# Side-chain changes in a minibinder for a carboxymuconolactone decarboxylase family protein

The target is a carboxymuconolactone decarboxylase family protein from Pseudonocardiaceae.

Target sequence: MTDNRAKALALLQEMIPGMLTEGDTPKVAAQGFAAEIGELSLDNVFGALWSRPGLDRRSRSILTIGILIALGATEELKVHFPIALVNGVTREELEEIVYHSAGYAGYPAASTARLAGMEVLDSEDAAQDHLRRLTGNGEKTTG

Starting binder: GTEKLKEILKKIRKSKSEEETEKLFKEYAKEGEKLFEEGALDKELRNDVILQIWGYLVVKKKMKNSEEFKKFAGEKLFKAFIENIFLVI

Predicted complex (target, then binder):
Amino acid sequence: MTDNRAKALALLQEMIPGMLTEGDTPKVAAQGFAAEIGELSLDNVFGALWSRPGLDRRSRSILTIGILIALGATEELKVHFPIALVNGVTREELEEIVYHSAGYAGYPAASTARLAGMEVLDSEDAAQDHLRRLTGNGEKTTG
Amino acid sequence: GTEKLKEILKKIRKSKSEEETEKLFKEYAKEGEKLFEEGALDKELRNDVILQIWGYLVVKKKMKNSEEFKKFAGEKLFKAFIENIFLVI
């Protein structure tokens, strides 16, 4: 196992609970178009970047979320909002990050980020149902 | 297709106890796995189901390891979670 892989696995066990079996190495499926992107991300983003000591995990989460909001990366936000809580960012701080991002990334991006956060941070809410209703107005037509 | 998932989510919202909520999320996971096996979930809805379950376990149940995820959600949803998480982290 490479040095970056070992660092990545140790870090992900803390940041993304449930991803790794204790003592086991996860198998990254490498199939289809550009399939290696997952392993490259594991080794380079987590093993080589998140592991760097010059900026703490809390600050890295704040930066990461700001970038993801600007990119409109909804699926990534659904993962990184809970990661940020694990890394010590509070729910109130996440709200302030969303508000602040509207000034620089625009209100459409901030509104999209709000909906993504509701889906994973408000466990009893119908965030998933609410999001579906906004696109279908209470009725799904097809697919 | 997904009407039972919606019904379970509505029951979760009306839940009056942590025990009832957990039981309903287990039902939600079982129905999600069934629909996943049947090919009845598109990629977006599959990811929503996975992340909803994962979020509940992380935020509310303070899940610590993958065995807890597998025991709660089953092997098929766990595999889908692992495949999805590598694409979005």
């Amino acid at each position: 196992m490479t040095d970056n892989r070992a660092k990545a696995l140790a870090l992900l066990q803390e940041m993304i609970p449930g991803m790794l079996t204790e003592g086991d190495t996860p198998k990254v499926a490498a199939q289809g178009f550009a399939a290696e992107i997952g392993e490259l991300s594991l080794d380079n983003v987590f093993g080589a970047l998140w592991s760097r000591p010059g900026l703490d995990r809390r600050s890295r989460s704040i930066l990461t979320i700001g970038i993801l909001i600007a990119l409109g990366a909804t699926e990534e936000l659904k993962v990184h909002f809970p990661i940020a809580l694990v890394n010590g960012v509070t729910r109130e701080e996440l709200e302030e990050i969303v508000y602040h991002s509207a000034g620089y990334a625009g209100y459409p991006a901030a509104s999209t980020a709000r909906l993504a956060g509701m889906e994973v941070l408000d466990s009893e809410d119908a965030a998933q149902d609410h999001l579906r209703r906004l696109t279908g107005n209470g009725e799904k037509t097809t697919g | 297709g997904t009407e039972k998932l919606k019904e379970i989510l509505k029951k979760i919202r009306k839940s009056k106890s942590e025990e009832e909520t957990e039981k309903l999320f287990k039902e939600y996971a079982k129905e999600g796995e069934k629909l996943f096996e049947e090919g009845a979930l598109d990629k977006e809805l599959r990811n929503d189901v996975i992340l909803q379950i994962w979020g509940y376990l992380v935020v509310k149940k303070k899940m610590k390891n993958s065995e807890e995820f597998k025991k709660f959600a089953g092997e098929k949803l766990f595999k889908a979670f692992i495949e999805n998480i590598f694409l979005v982290i």

All structures and binding effects described here are computed, not measured.

## F78L/I82V

Predicted affinity is higher for this double mutant in helix 5. Position 78 stays marginal, brushing target G18 and T21 instead of G18 and M19, while V82 packs against target M19 as isoleucine did. The binder shifts, bringing its T2 onto target L134 and its L9 onto target A127 and H130. The smaller side chains may permit this reseating, though neither can be credited alone. The mutant becomes the template.

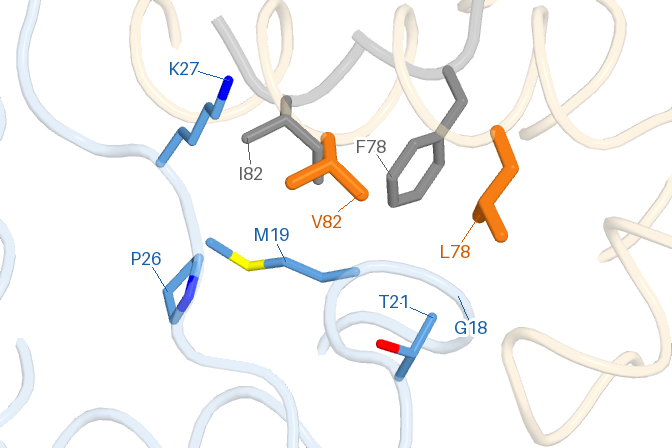
F78L/I82V near target G18, M19 and T21, with old side chains gray, new ones orange and target residues blue. The close-ups each come from a single predicted structure, whose polar contacts are dashed; some don't hold up in repeat predictions, and the text doesn't count them.

## I89N

This mutant is expected to be a weaker binder. The C-terminal isoleucine lies against target I16, M19 and F46, with a backbone hydrogen bond to target H80. Asparagine loses these contacts and only grazes target E76, suggesting that a polar amide suits this hydrophobic patch poorly. The template keeps I89.

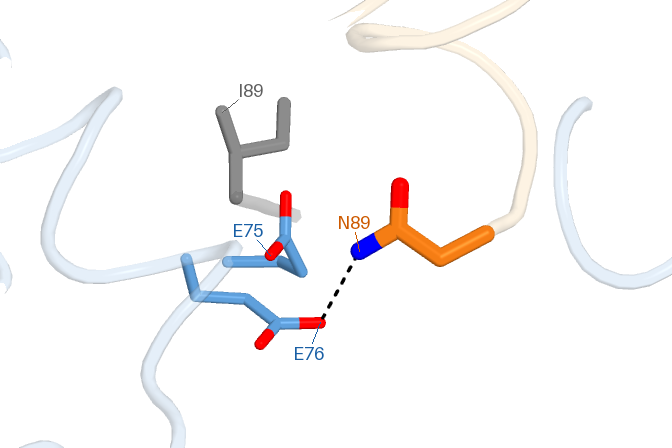
I89N near target E75 and E76, with the old binder laid onto the new pose.

## D48P/F81Y

Together, these changes are predicted to be deleterious. In helix 3, D48 packs against target H130 and forms a salt bridge with target R133, whereas proline makes no lasting contact and may distort the helix. In helix 5, Y81 keeps phenylalanine's contact with target M19 but loses G18. Either change could be responsible, and both are dropped.

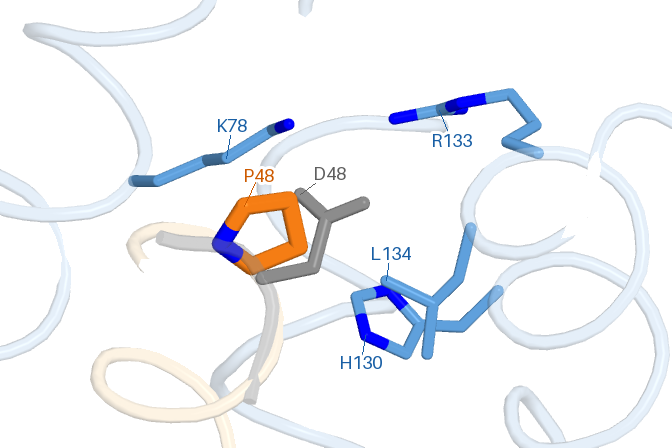
D48P beside target K78, H130 and R133.

## N65F

Predicted affinity is much lower. N65, in the loop before helix 4, only skims target P17 and G18. The mutant cannot be placed reliably on the target, so contacts offer no explanation. A bulky ring may disturb the loop, and N65 stays.

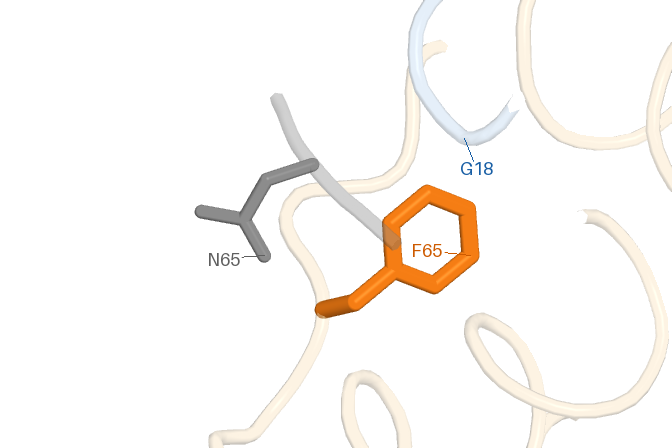
N65F near target G18, with the mutant laid onto the template's pose.

## L78Y

The change is predicted to be beneficial. Leucine in helix 5 hardly reaches target G18 and T21, but tyrosine packs against target M19 and hydrogen-bonds to its backbone. A ring tipped with a hydroxyl seems well suited to this exposed loop, since neither leucine nor the original phenylalanine can make that side-chain bond. Y78 enters the template.

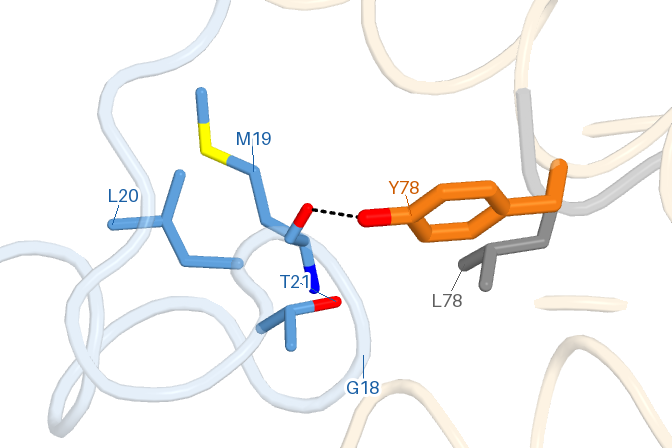
L78Y beside target G18, M19, L20 and T21.

## G55E

A much weaker binder is expected. G55 in helix 3 lightly touches target V120 and S123, and the glutamate mutant has no dependable modelled pose. There is probably little room for a long side chain here, and nearby target acids may repel its charge. Glycine is retained.

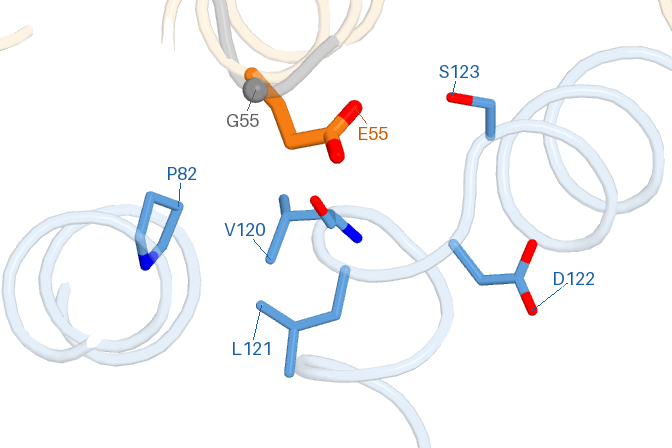
G55E near target P82, V120 and S123.

## F25Y

Predicted affinity is lower. F25 in helix 2 rests on target S123 and E124. Tyrosine still packs on S123 and hydrogen-bonds to its backbone, but loses E124. Binder I12 also leaves E124, and binder Q52 loses its backbone hydrogen bond to S123. Accommodating the hydroxyl apparently costs more than it returns, so the template keeps F25.

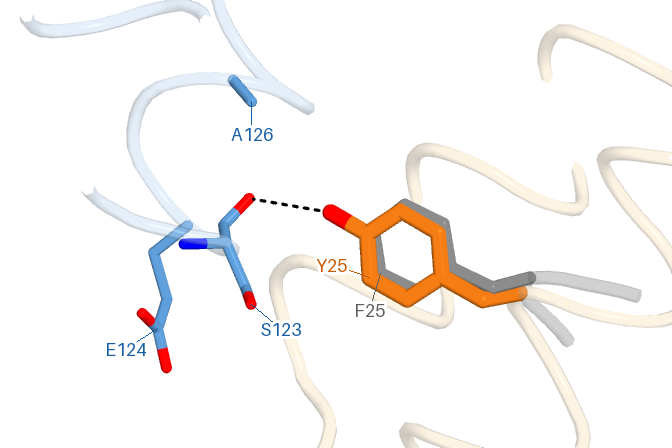
F25Y beside target S123, E124 and A126.

## Q52K

This change is predicted to be deleterious. Q52 in helix 3 hydrogen-bonds to target E119 and, through a backbone bond, S123. Lysine forms a salt bridge with E119 and bonds to its backbone, yet binder L9, I12 and F25 lose their packing on target A127, E124 and S123, respectively. The charge pair may come at the expense of the wider fit, and Q52 stays.

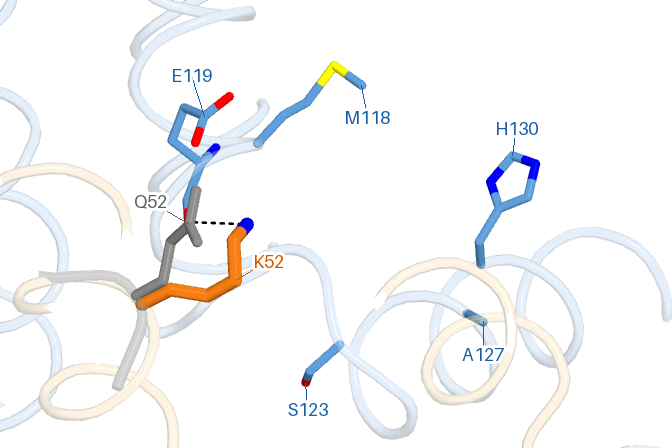
Q52K near target E119, S123 and H130.

## D48Q

The mutant is expected to bind more weakly. In the current template, D48 in helix 3 pairs with target K78 and packs on H130, although target E75 and E119 are close. Glutamine removes the like-charge pairing but also the salt bridge, and merely brushes E119. The binder shifts, and its L9 leaves target A127 and L131. Aspartate, which is retained, probably helps position the binder despite the neighboring acids.

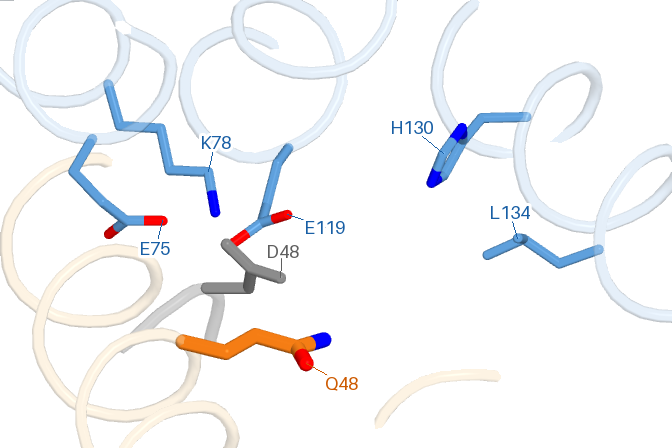
D48Q among target E75, K78, E119 and H130.

## F25K/W54L

Predicted affinity is far lower with this pair. F25 in helix 2 packs on target S123 and E124, while W54 in helix 3 covers target I16, V79 and P82 and hydrogen-bonds to the P17 backbone. No reliable complex emerges for the mutant. Losing both rings plausibly removes important packing, but their shares cannot be separated. The template is unchanged.

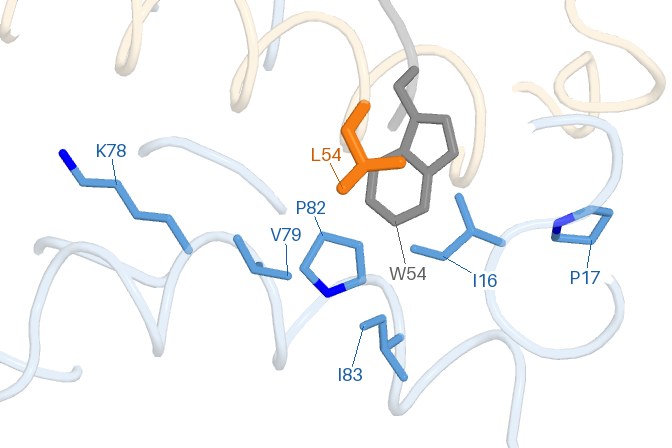
W54L near target I16, P17, V79 and P82.

## F86K

This change is predicted to be strongly deleterious. F86 in helix 5 nestles among target M19, P26, V28 and L42, whereas lysine only grazes V28 and G38. A charged, flexible chain is probably a poor substitute for a ring in these nonpolar surroundings. F86 remains.

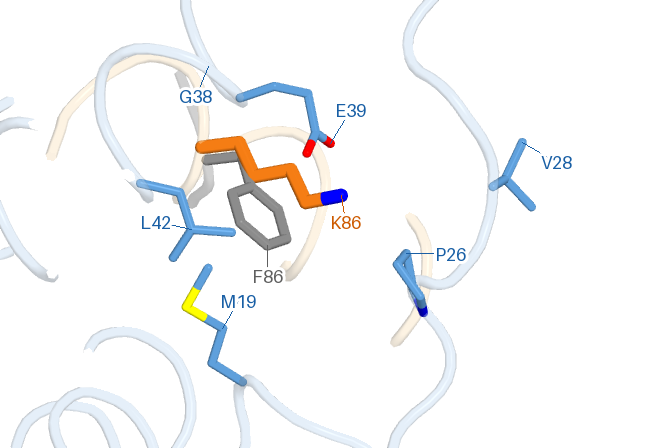
F86K among target M19, P26, V28 and L42.

## F69Y

The mutant is expected to be a much weaker binder. F69 in helix 4 lies against target G18, but tyrosine holds no stable target contact. The binder moves, with its L9 leaving target A127 and L131 and its I12 leaving E124. The hydroxyl may upset the binder's own packing, though the contacts do not establish this. F69 is kept.

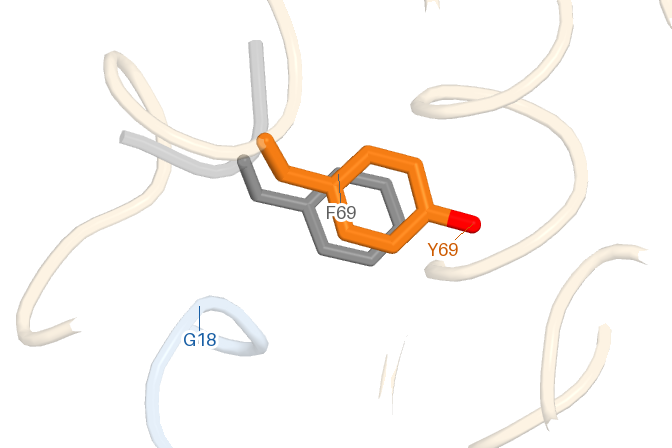
F69Y near target G18.

## R13I

Predicted affinity is higher. R13 in helix 1 makes only glancing contact with target E124, D125 and Q128, whereas isoleucine packs on A127 and Q128. Binder L9 gains target H130 and binder I12 gains A127, although some packing on E124 is lost. Despite its acidic residues, this face of the target helix seems to favor a compact hydrophobic partner. I13 is carried forward.

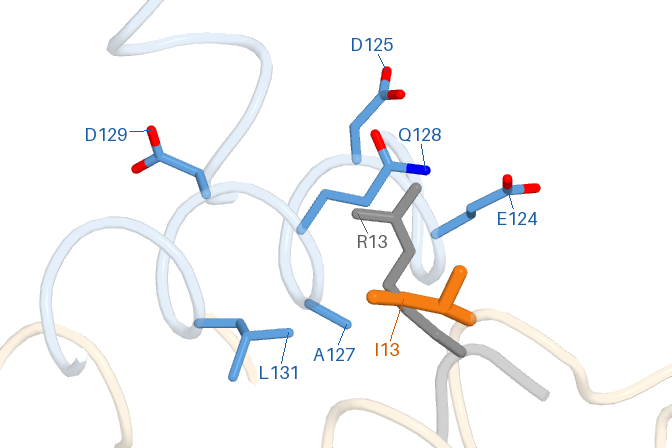
R13I beside target E124, A127 and Q128.

## M63V

A stronger binder is expected. M63, in the loop after helix 3, touches target P17 and G18, and valine keeps only P17. The gains lie nearby: binder V58 packs on target P82, binder V59 packs on target L121, and binder S66 forms a backbone-to-backbone hydrogen bond with target L20. The shorter side chain may let this region settle closer. V63 joins the template.

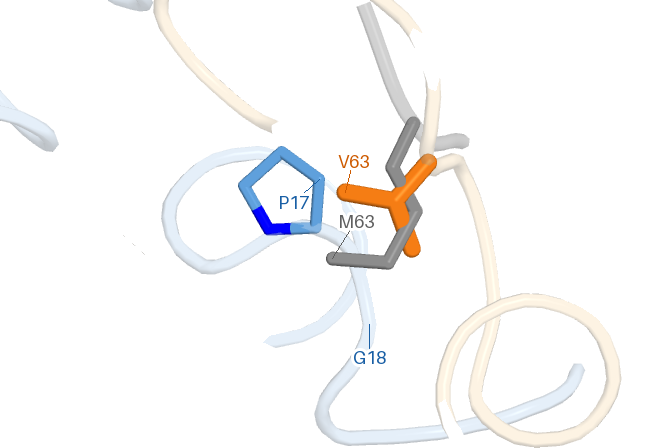
M63V beside target P17 and G18.

## W54Y

The change is predicted to be deleterious. Tyrosine at this helix 3 position retains the contact with target I16 and the hydrogen bond to the P17 backbone, and adds packing on P17. However, it loses target V79 and P82, and binder S66 lets go of target L20. Tryptophan's larger ring system probably spans the site better, and it stays.

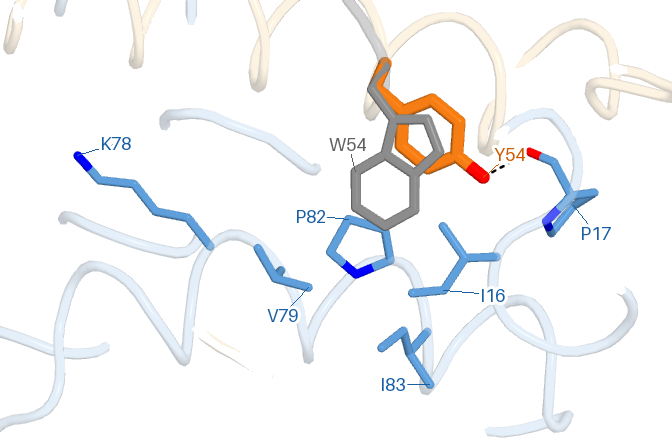
W54Y near target I16, P17, V79 and P82.

## V49Q/V82M

This pair is predicted to be roughly neutral. Position 49 in helix 3 only brushes target H130 with either side chain, and methionine at 82 in helix 5 packs on target M19 as valine does. Both positions may be tolerant, although opposing effects could cancel. The template is unchanged.

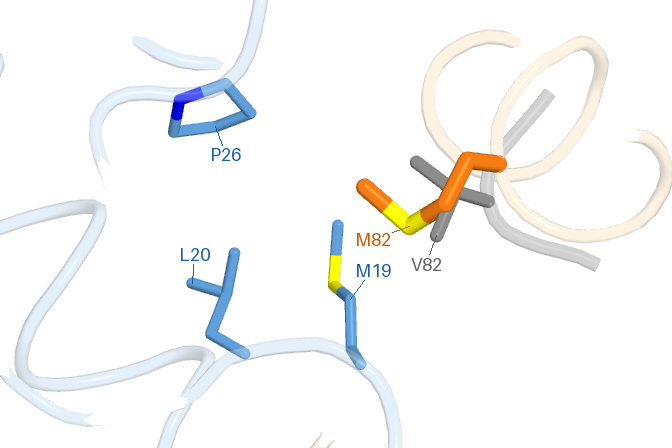
V82M beside target M19, L20 and P26.

## The resulting design

The best design carries R13I/M63V/F78Y/I82V. Its predicted affinity is much higher than that of the starting binder, and its interface is modelled with confidence.

Final binder: GTEKLKEILKKIIKSKSEEETEKLFKEYAKEGEKLFEEGALDKELRNDVILQIWGYLVVKKKVKNSEEFKKFAGEKLYKAFVENIFLVI

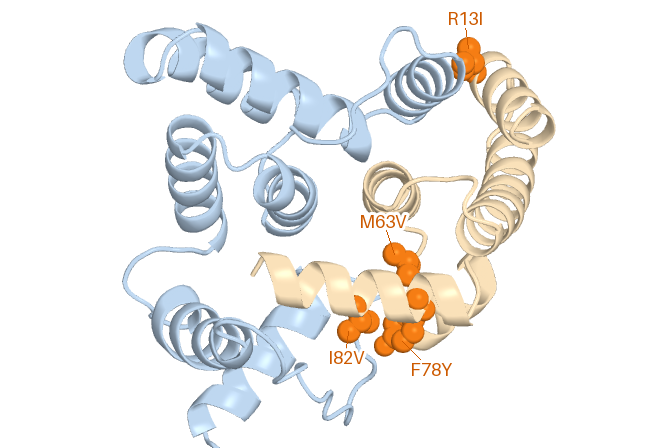
The final complex, with the target pale blue, the binder pale orange and side chains that differ from the start as orange spheres.

## What this target wants

The predictions favor hydrophobic coverage of two regions. The first surrounds target I16, M19, V28, F46 and V79. It calls for tryptophan at binder position 54, a nonpolar ring at 86 and an aliphatic side chain at 89, with binder F81, V82 and I85 also enclosing M19. Along the adjoining target loop, tyrosine at binder position 78 supplies a hydrogen bond to the backbone, and compact valine is preferred to methionine at 63.

The second region is the target helix from S123 to L134, met by binder L9, I12, I13 and F25. Here, isoleucine at 13 is favored over arginine. Between the regions, the predictions favor binder D48, paired with target K78 and R133, along with glutamine at 52 and glycine at 55.

Changes to avoid, by these predictions, are a charge at binder position 55 or 86, an amide at 48 or 89, a bulky ring at 65, and tyrosine at 25, 54 or 69. As F25Y and Q52K suggest, a new hydrogen bond or salt bridge may not improve predicted affinity if the surrounding packing is lost.